The target is a DUF1844 domain-containing protein from Candidatus Thermoplasmatota.

Target sequence: MVEETNKKQKTDTPKQDTTSKSPKSYTINEVFKITDDFFHLVKEKEYPIGAFVHGLILTLELTQKSYQIPPQQLAEIKRDCRRYVEEIIRLNNLKKSSDLKKE

Starting minibinder sequence: SPMSAAELLERFISGIQRAKMYLYVGMLFLREGTEEGDEDKVEEAIDLLRSFADRAEKELPEMARVAREFIDSGDYSEEAARRFIDEMESLL

Predicted starting complex, target first:
């Protein structure tokens, strides 16, 4: 993982904030704000969902090729995101179950 | 019956469901951070909970208030975090 970070220009102009890429240089809060912006855009522009998904996949492929994201780092990101989605689903199912009991 | 993937996606397009993702993952990070003694993860959890409270203030004022009271208490012990998570889950 560190080796791919080096190819992302760590050796050219290291600043302390930009050279700490081995741990994430961003927070999950920043990720969620970007995700929030994507869904806001879908709602505002009324994209067909299939086209939105296709466009996201194309964007990921372009980004991955352009920055040569290490496969291990991508797998970790996917695993983390799956954990977050699983927790979101779990808690939404608790709410749905609770709503049925109250009514 | 469990929520379908299509139903979840439609809820995320609505603004209030997006706000709840901050709460849900914030509580996950809070539980993990306090159980493991990971102060950085607790700090990240608090940032997520603050983002939830900011976004939910109008539509979920009681949940936003509970989150703000916990954040402002400064008590992020495992016991305090557990009580907060339990209270918040009861409000879902």
């Amino acid at each position: 993982m560190v080796e791919e970070t080096n190819k992302k220009q760590k050796t050219d102009t290291p600043k302390q904030d930009t050279t700490s890429k081995s741990p994430k240089s961003y927070t999950i809060n920043e990720v969620f704000k970007i995700t929030d912006d994507f869904f806001h855009l879908v709602k505002e522009k009324e994209y067909p969902i299939g086209a939105f998904v296709h466009g996201l996949i194309l964007t990921l492929e372009l980004t991955q090729k352009s920055y040569q994201i290490p496969p291990q780092q991508l797998a970790e990101i996917k695993r983390d995101c799956r954990r977050y989605v699983e927790e979101i689903i779990r808690l939404n199912n608790l709410k749905k179950s609770s709503d049925l009991k109250k009514e | 019956s469990p929520m379908s993937a299509a139903e979840l996606l439609e809820r995320f397009i609505s603004g209030i469901q997006r706000a709840k993702m901050y709460l849900y993952v914030g509580m996950l990070f809070l539980r993990e951070g306090t159980e493991e003694g990971d102060e950085d993860k607790v700090e990240e959890a608090i940032d997520l909970l603050r983002s939830f409270a900011d976004r939910a203030e109008k539509e979920l004022p009681e949940m936003a208030r509970v989150a703000r009271e916990f954040i402002d208490s400064g008590d992020y012990s495992e016991e305090a975090a557990r009580r907060f998570i339990d209270e918040m889950e009861s409000l879902l």

Every structure and outcome here reflects a computed view of the interface, not a laboratory measurement.

The first candidate makes the binder swaps Glu7Asp, Glu44Arg and Asp47Phe, and the predicted verdict is strongly detrimental. Originally, Glu7 forms a salt bridge with target Lys96, Glu44 grazes target Thr27 and Ile28, and Asp47 has a backbone hydrogen bond with target Asn29. The variant cannot be placed reliably on the target, so its contacts offer no explanation. The starting design remains the running best.

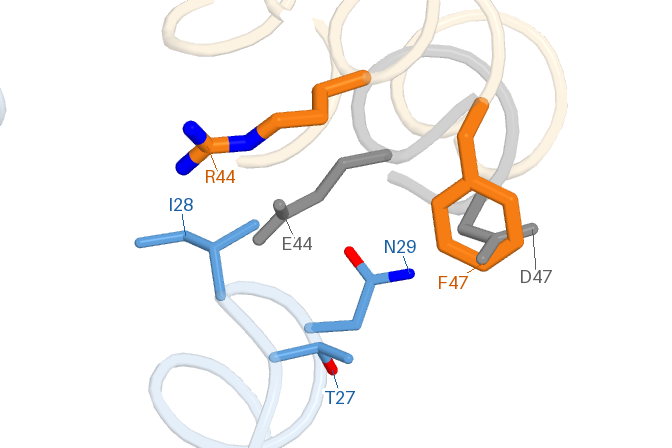
Asp47Phe and Glu44Arg near target Thr27, Ile28 and Asn29, with old side chains gray, new ones orange and target residues blue. The close-ups each come from a single predicted structure, whose polar contacts are dashed; the description keeps to bonds found in a majority of the models.

Were the binder to take on Phe12Leu and Tyr22Gly, the expected result would be improved binding. Leu12 still rests on target Phe39 but no longer reaches Ile88. Gly22 gives up tyrosine's hydrogen bonds to the target backbone and only brushes target Phe32. Elsewhere, binder Ser14, Phe52 and Leu92 pick up target Lys43, Phe32 and Lys95, respectively, which may outweigh those losses. Both swaps carry forward, though neither can be credited alone.

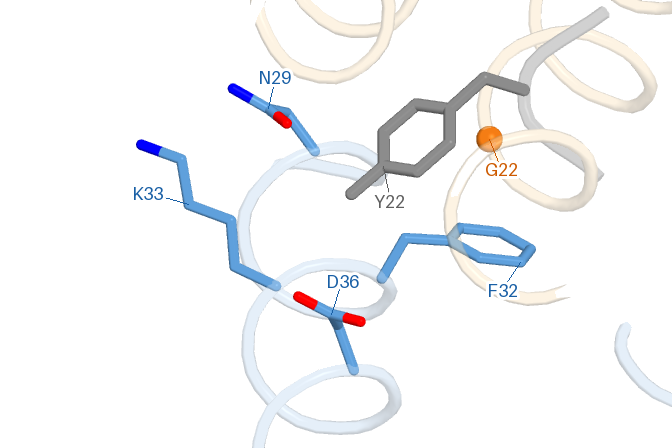
Tyr22Gly beside target Asn29, Phe32, Lys33 and Asp36.

Against the running best, the candidate with Val25Leu and Leu92Ile is predicted to be far worse. Leu25 meets the same target residues as valine, Phe32, Tyr84 and Ile88, while Ile92 loses a backbone hydrogen bond with target Lys95. Binder Met21 and Leu48 also shed packing, so the larger residue at 25 may be unsettling its neighbors.

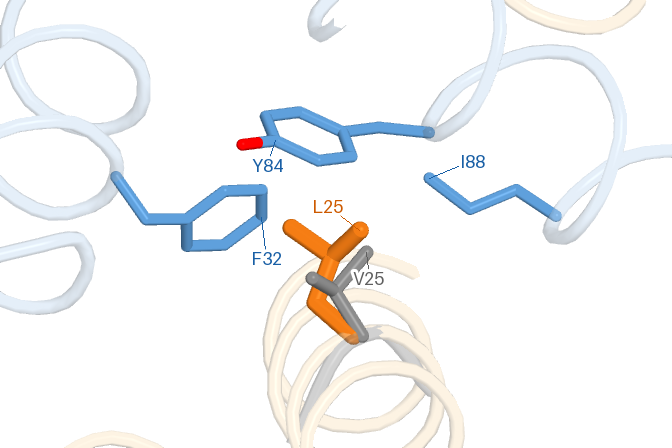
Val25Leu among target Phe32, Tyr84 and Ile88.

Pro2Thr and Leu48Arg leave the design a much weaker binder in the prediction. Pro2 hardly reaches the target, whereas Leu48 lies against target Ile28, Asn29 and Phe32. No dependable arrangement emerges for the variant. A charge in that largely nonpolar patch is the likelier cause, though the swaps are not separated.

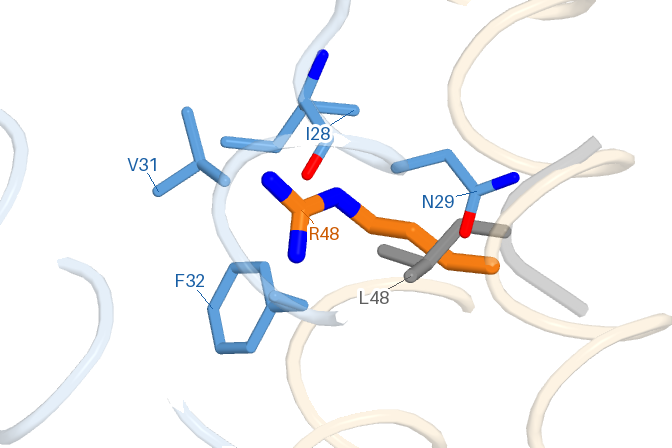
Leu48Arg, laid onto the earlier design's pose, near target Ile28, Asn29, Val31 and Phe32.

Calculations indicate that Ser14Arg with Leu28His strongly disfavors complex formation. In the running best, Ser14 has a backbone hydrogen bond with target Lys43, and Leu28 leans on target Glu87. The variant's placement is uncertain, so added bulk at 14 and added polarity at 28 are only possible reasons.

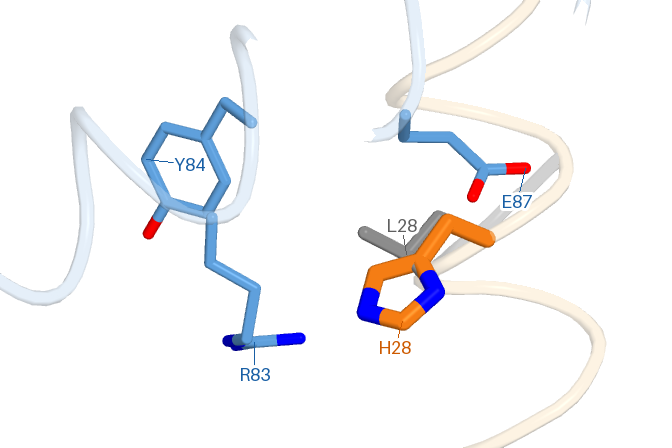
Leu28His, laid onto the earlier design's pose, near target Arg83, Tyr84 and Glu87.

For the candidate with Ile16Glu, Lys20Glu and Gly22Tyr, the computed verdict is beneficial. The restored Tyr22 lies against target Phe32 and Asp36, hydrogen bonding to Asp36 and to the target backbone at Phe32 and Lys33. Its ring and hydroxyl plausibly suit this mixed surface, even though binder Arg18 loses its salt bridge to target Asp36. Neither glutamate makes a lasting contact, but their charge could complement the target's lysine-rich end. All three swaps enter the running best.

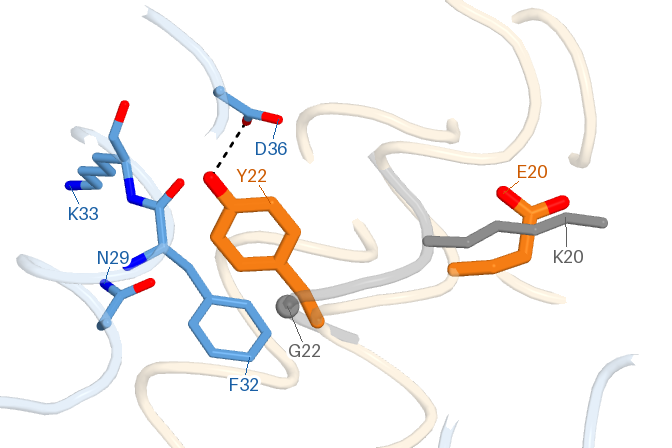
Gly22Tyr and Lys20Glu with target Asn29, Phe32, Lys33 and Asp36.

Adopting Arg18Val and Ser51Asn would bring a large predicted loss of binding. Asn51 preserves the hydrogen bond to target Asn29, but the short Val18 gives up arginine's packing against target Phe39. Binder Met21 also leaves that ring, and binder Tyr22 loses hydrogen bonds, suggesting a loosening along the binder's second helix.

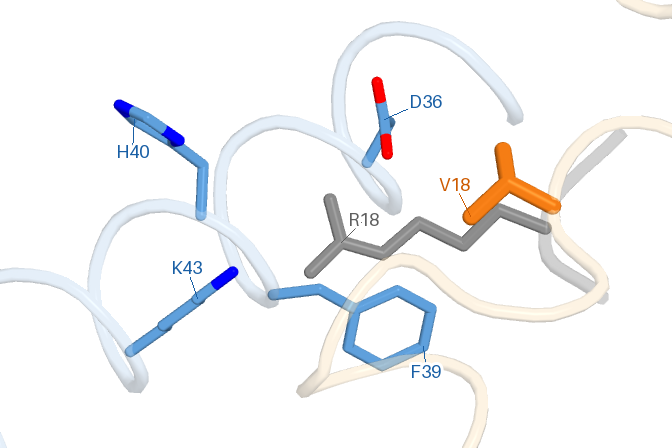
Arg18Val near target Asp36, Phe39, His40 and Lys43.

Compared with the running best, Pro2Ser, Ile13Leu and Arg18Val together are computed to be far worse. Position 2 stays peripheral. Leu13 keeps target Val42 and trades Lys43 for Phe39, while Val18 shifts from target Phe39 to Asp36. Binder Met21 again loses target Phe39, and binder Tyr22 lets go of target Asp36. New hydrogen bonds elsewhere apparently do not compensate.

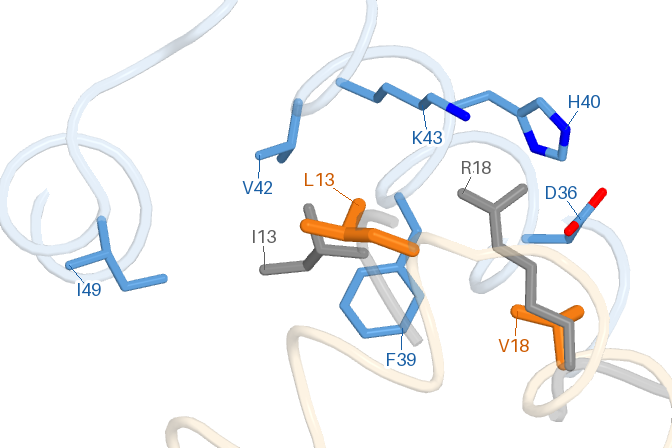
Ile13Leu and Arg18Val with target Asp36, Phe39, Val42 and Lys43.

Arg18Val, Val42Ile and Asp47Glu make for a weaker predicted binder. Binder position 42 has no stable contact either way, and Glu47 adds a hydrogen bond to target Thr27. Val18 and binder Met21 both lose target Phe39. That loss recurs in every Arg18Val candidate, which casts suspicion on the valine without isolating it.

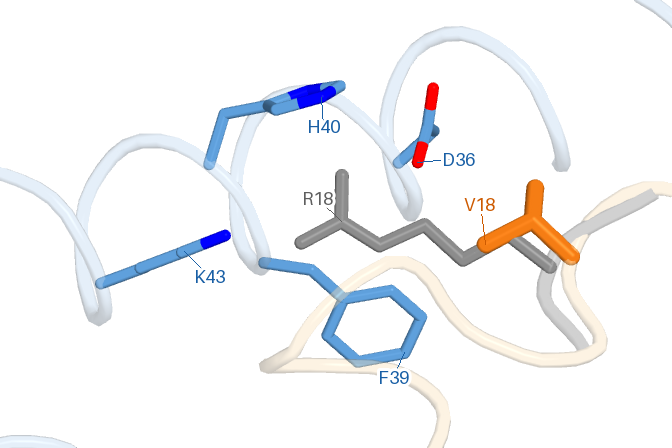
Arg18Val alongside target Asp36, Phe39, His40 and Lys43.

In the calculations, Glu44Gln with Leu48Tyr strongly disfavors the complex. Locally little looks amiss: both new residues hydrogen bond to the backbone of target Ile28, and Tyr48 also reaches target Phe32. However, binder Tyr22 loses hydrogen bonds and binder Met21 loses target Phe39. The larger ring may gain its contacts at the expense of the central fit.

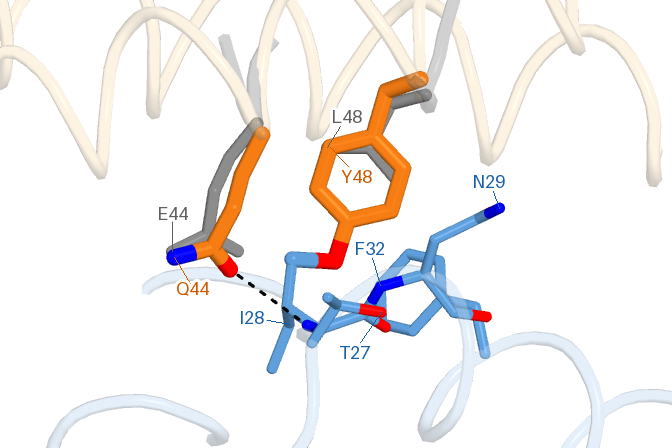
Leu48Tyr and Glu44Gln beside target Thr27, Ile28, Asn29 and Phe32.

The candidate combining Met3Glu, Arg18Ile and Tyr24Leu receives a strongly detrimental predicted verdict. Before the swaps, Met3 engages target Asn92 and Asn93, Arg18 lies on target Phe39, and Tyr24 covers target Ile88 and Leu91. Afterward, no trustworthy binding arrangement is found. Disturbing several packing sites at once may be too much, but the blame cannot be apportioned.

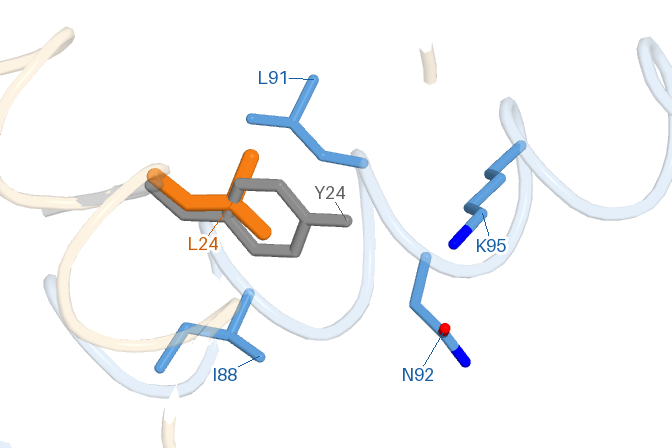
Tyr24Leu near target Ile88, Leu91, Asn92 and Lys95.

With Leu12Phe and Met21Arg, the design would be expected to bind less well. Phe12 touches target Phe39, as leucine does. Arg21 gains a salt bridge with target Asp36 and a hydrogen bond to target Thr35, but abandons target Phe39, and binder Tyr22 loses some of its hold. The polar gains may be poor payment for placing a charge where methionine links nonpolar side chains.

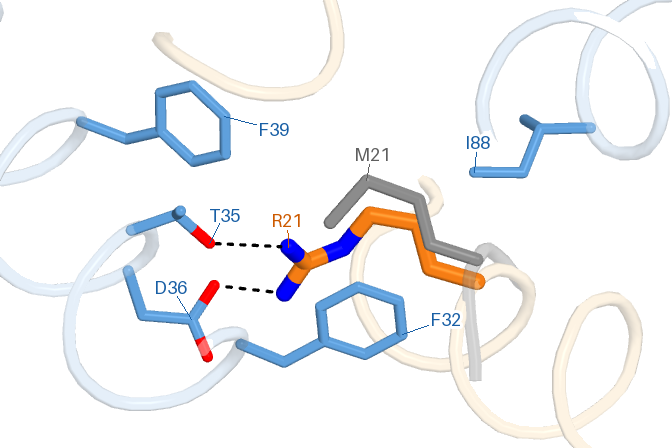
Met21Arg among target Phe32, Thr35, Asp36, Phe39 and Ile88.

Relative to the running best, the Met3Tyr, Tyr22Leu and Glu44His candidate is modelled as worse. Tyr3 and His44 make no lasting contact, forfeiting hydrogen bonds with target Asn93 and Ile28, respectively. Leu22 still meets target Phe32 but has no hydroxyl to continue tyrosine's hydrogen bonding. Each swap removes something, so any could contribute.

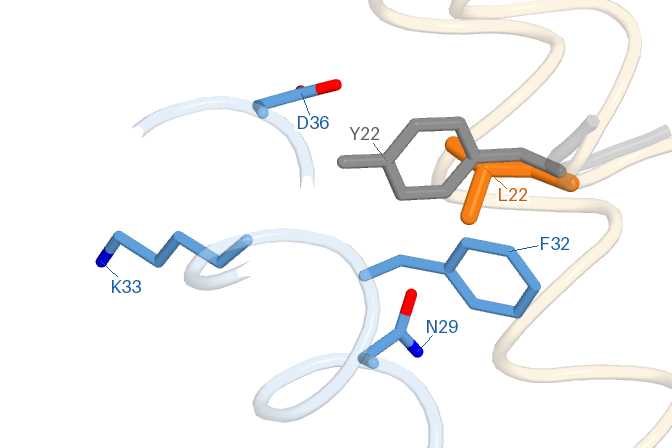
Tyr22Leu beside target Asn29, Phe32, Lys33 and Asp36.

Leu12Phe, Ile13Glu and Leu28Asn leave a binder predicted to be much weaker. Leu12 and Ile13 ordinarily cover target Phe39, Val42 and Lys43, while Leu28 rests on target Glu87. The variant has no reliable placement to inspect, but turning positions 13 and 28 polar plausibly removes useful nonpolar packing.

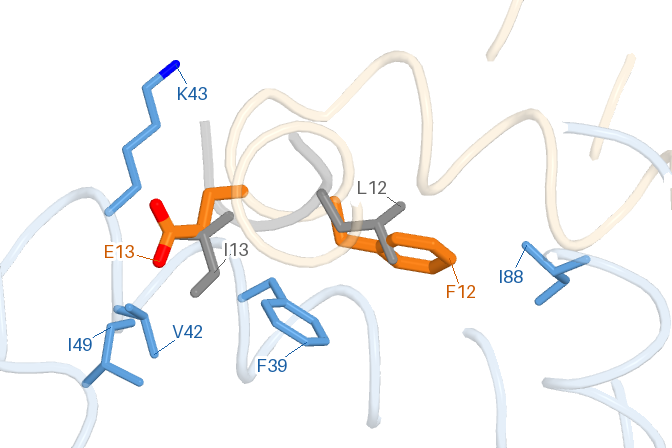
Ile13Glu and Leu12Phe with target Phe39, Val42, Lys43, Ile49 and Ile88.

Modelling indicates that Ile13Phe with Asp47Ser weighs heavily against complex formation. Phe13 leaves target Lys43 and spreads across the target's Phe39, Val42, Ile49 and Phe52, while Ser47 hydrogen bonds to target Asn29. Meanwhile, binder Tyr22 loses target Asp36, and binder Glu44 loses its bond to the target backbone. The bulky ring may shift the binder away from these interactions.

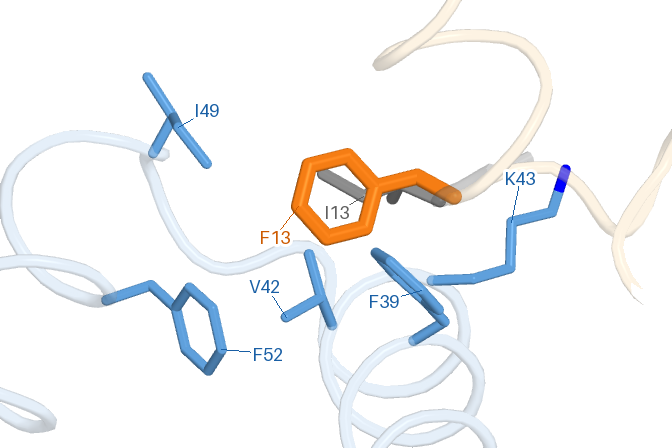
Ile13Phe among target Phe39, Val42, Lys43, Ile49 and Phe52.

On Arg18Tyr, Val25Ile and Ser51Asn together, the computed verdict is strongly detrimental. Tyr18 lies across target Asp36, Phe39 and His40, while Ile25 and Asn51 keep their predecessors' partners, so the local contacts do not explain the result. Binder Ile13, Gln17 and Met21 lose target Lys43, Asn92 and Phe39, respectively, which may reflect a poorer overall fit.

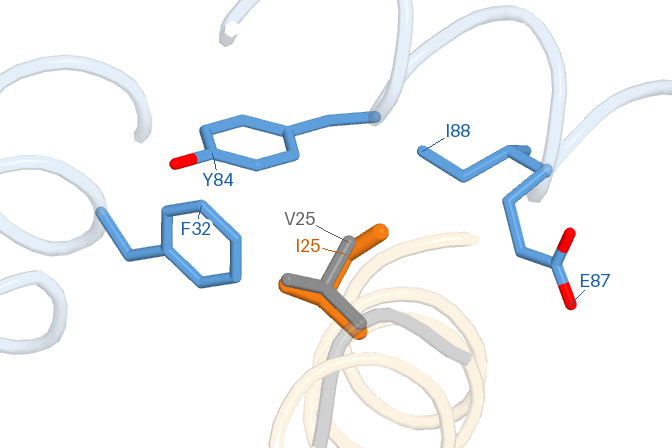
Val25Ile among target Phe32, Tyr84, Glu87 and Ile88.

Were Gln17Gly and Leu28Met introduced, predicted binding would improve. Gly17 surrenders a hydrogen bond to target Asn92, while Met28 keeps target Glu87 and extends to target Tyr84. A flexible, sulfur-bearing side chain suits an aromatic neighbor, and glycine may relax the loop before the second helix. Either could account for the gain, and both join the running best.

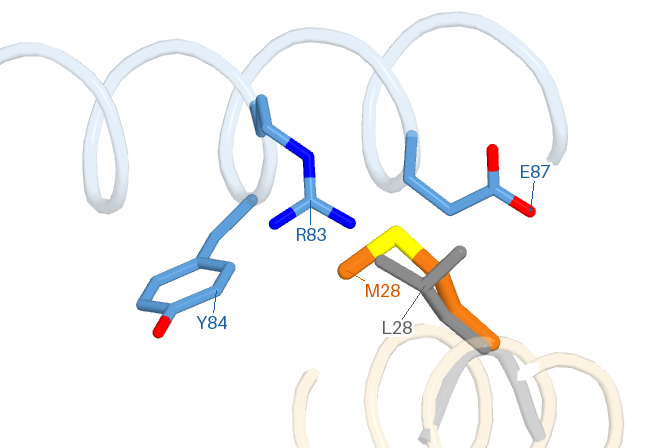
Leu28Met beside target Arg83, Tyr84 and Glu87.

Set against the running best, Leu12Phe with Met28Leu is predicted to be worse. Phe12 adds target Ile88, but Leu28 loses target Tyr84, and binder Tyr22, Glu89 and Leu92 each give up a contact. This fits a preference for leucine at 12, methionine at 28, or both. Neither swap is kept.

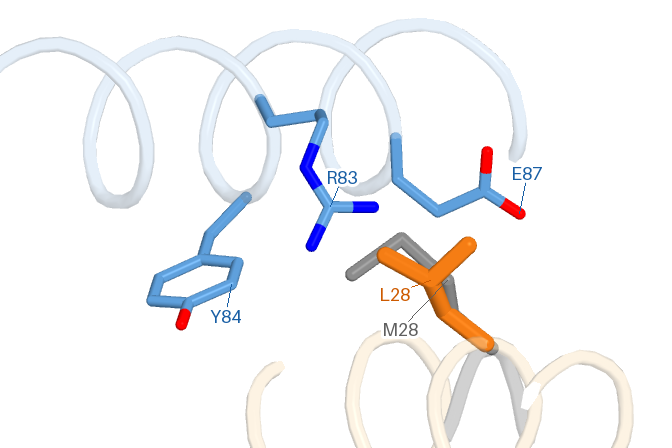
Met28Leu beside target Arg83, Tyr84 and Glu87.

The best design overall carries Phe12Leu, Ile16Glu, Gln17Gly, Lys20Glu and Leu28Met, with Tyr22 removed and then restored. It is predicted to be far better than the start, and its interface is modelled with confidence.

Final sequence: SPMSAAELLERLISGEGRAEMYLYVGMMFLREGTEEGDEDKVEEAIDLLRSFADRAEKELPEMARVAREFIDSGDYSEEAARRFIDEMESLL

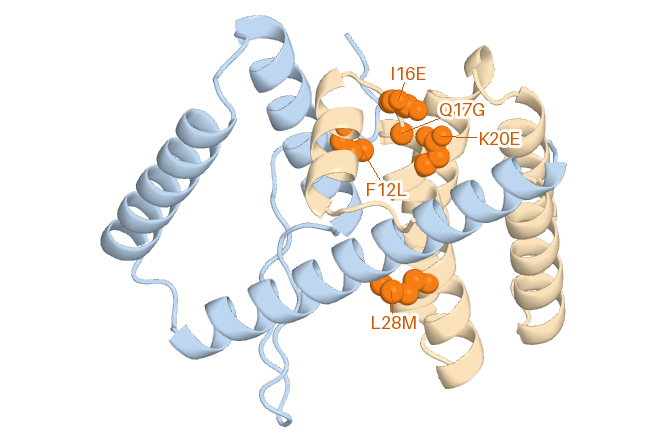
The whole final complex, with the target pale blue, the binder pale orange and side chains that differ from the start as orange spheres.

The predictions favor a nonpolar core built on the binder's second helix. There, flexible Met21 spans target Phe32, Phe39 and Ile88, and compact Val25 fits among target Phe32, Tyr84 and Ile88. Binder Tyr24 covers target Ile88 and Leu91, while binder Met28 and Phe29 meet target Tyr84. At binder position 22, tyrosine supplies both a ring for target Phe32 and a hydroxyl for target Asp36. Around this core, the favored binder has medium-sized aliphatic residues at 12, 13 and 48, and the long Arg18 against target Phe39.

Polar contacts line the rim: binder Glu32 and Arg55 pair with target Arg83 and Asp36, and binder Glu44 and Ser51 hydrogen bond to target Ile28 and Asn29. Binder positions 29, 32 and 55 are never varied, and all swaps come in groups, so the preference at any one position remains an inference.

The predictions disfavor candidates that put a charge at binder positions 13, 21 or 48, add bulk at 13, 25 or 48, make 28 polar, or replace Arg18. Above all, they favor keeping binder Met21 on target Phe39 and binder Tyr22 hydrogen bonded, since candidates that disturb these repeatedly fare worse despite new contacts elsewhere.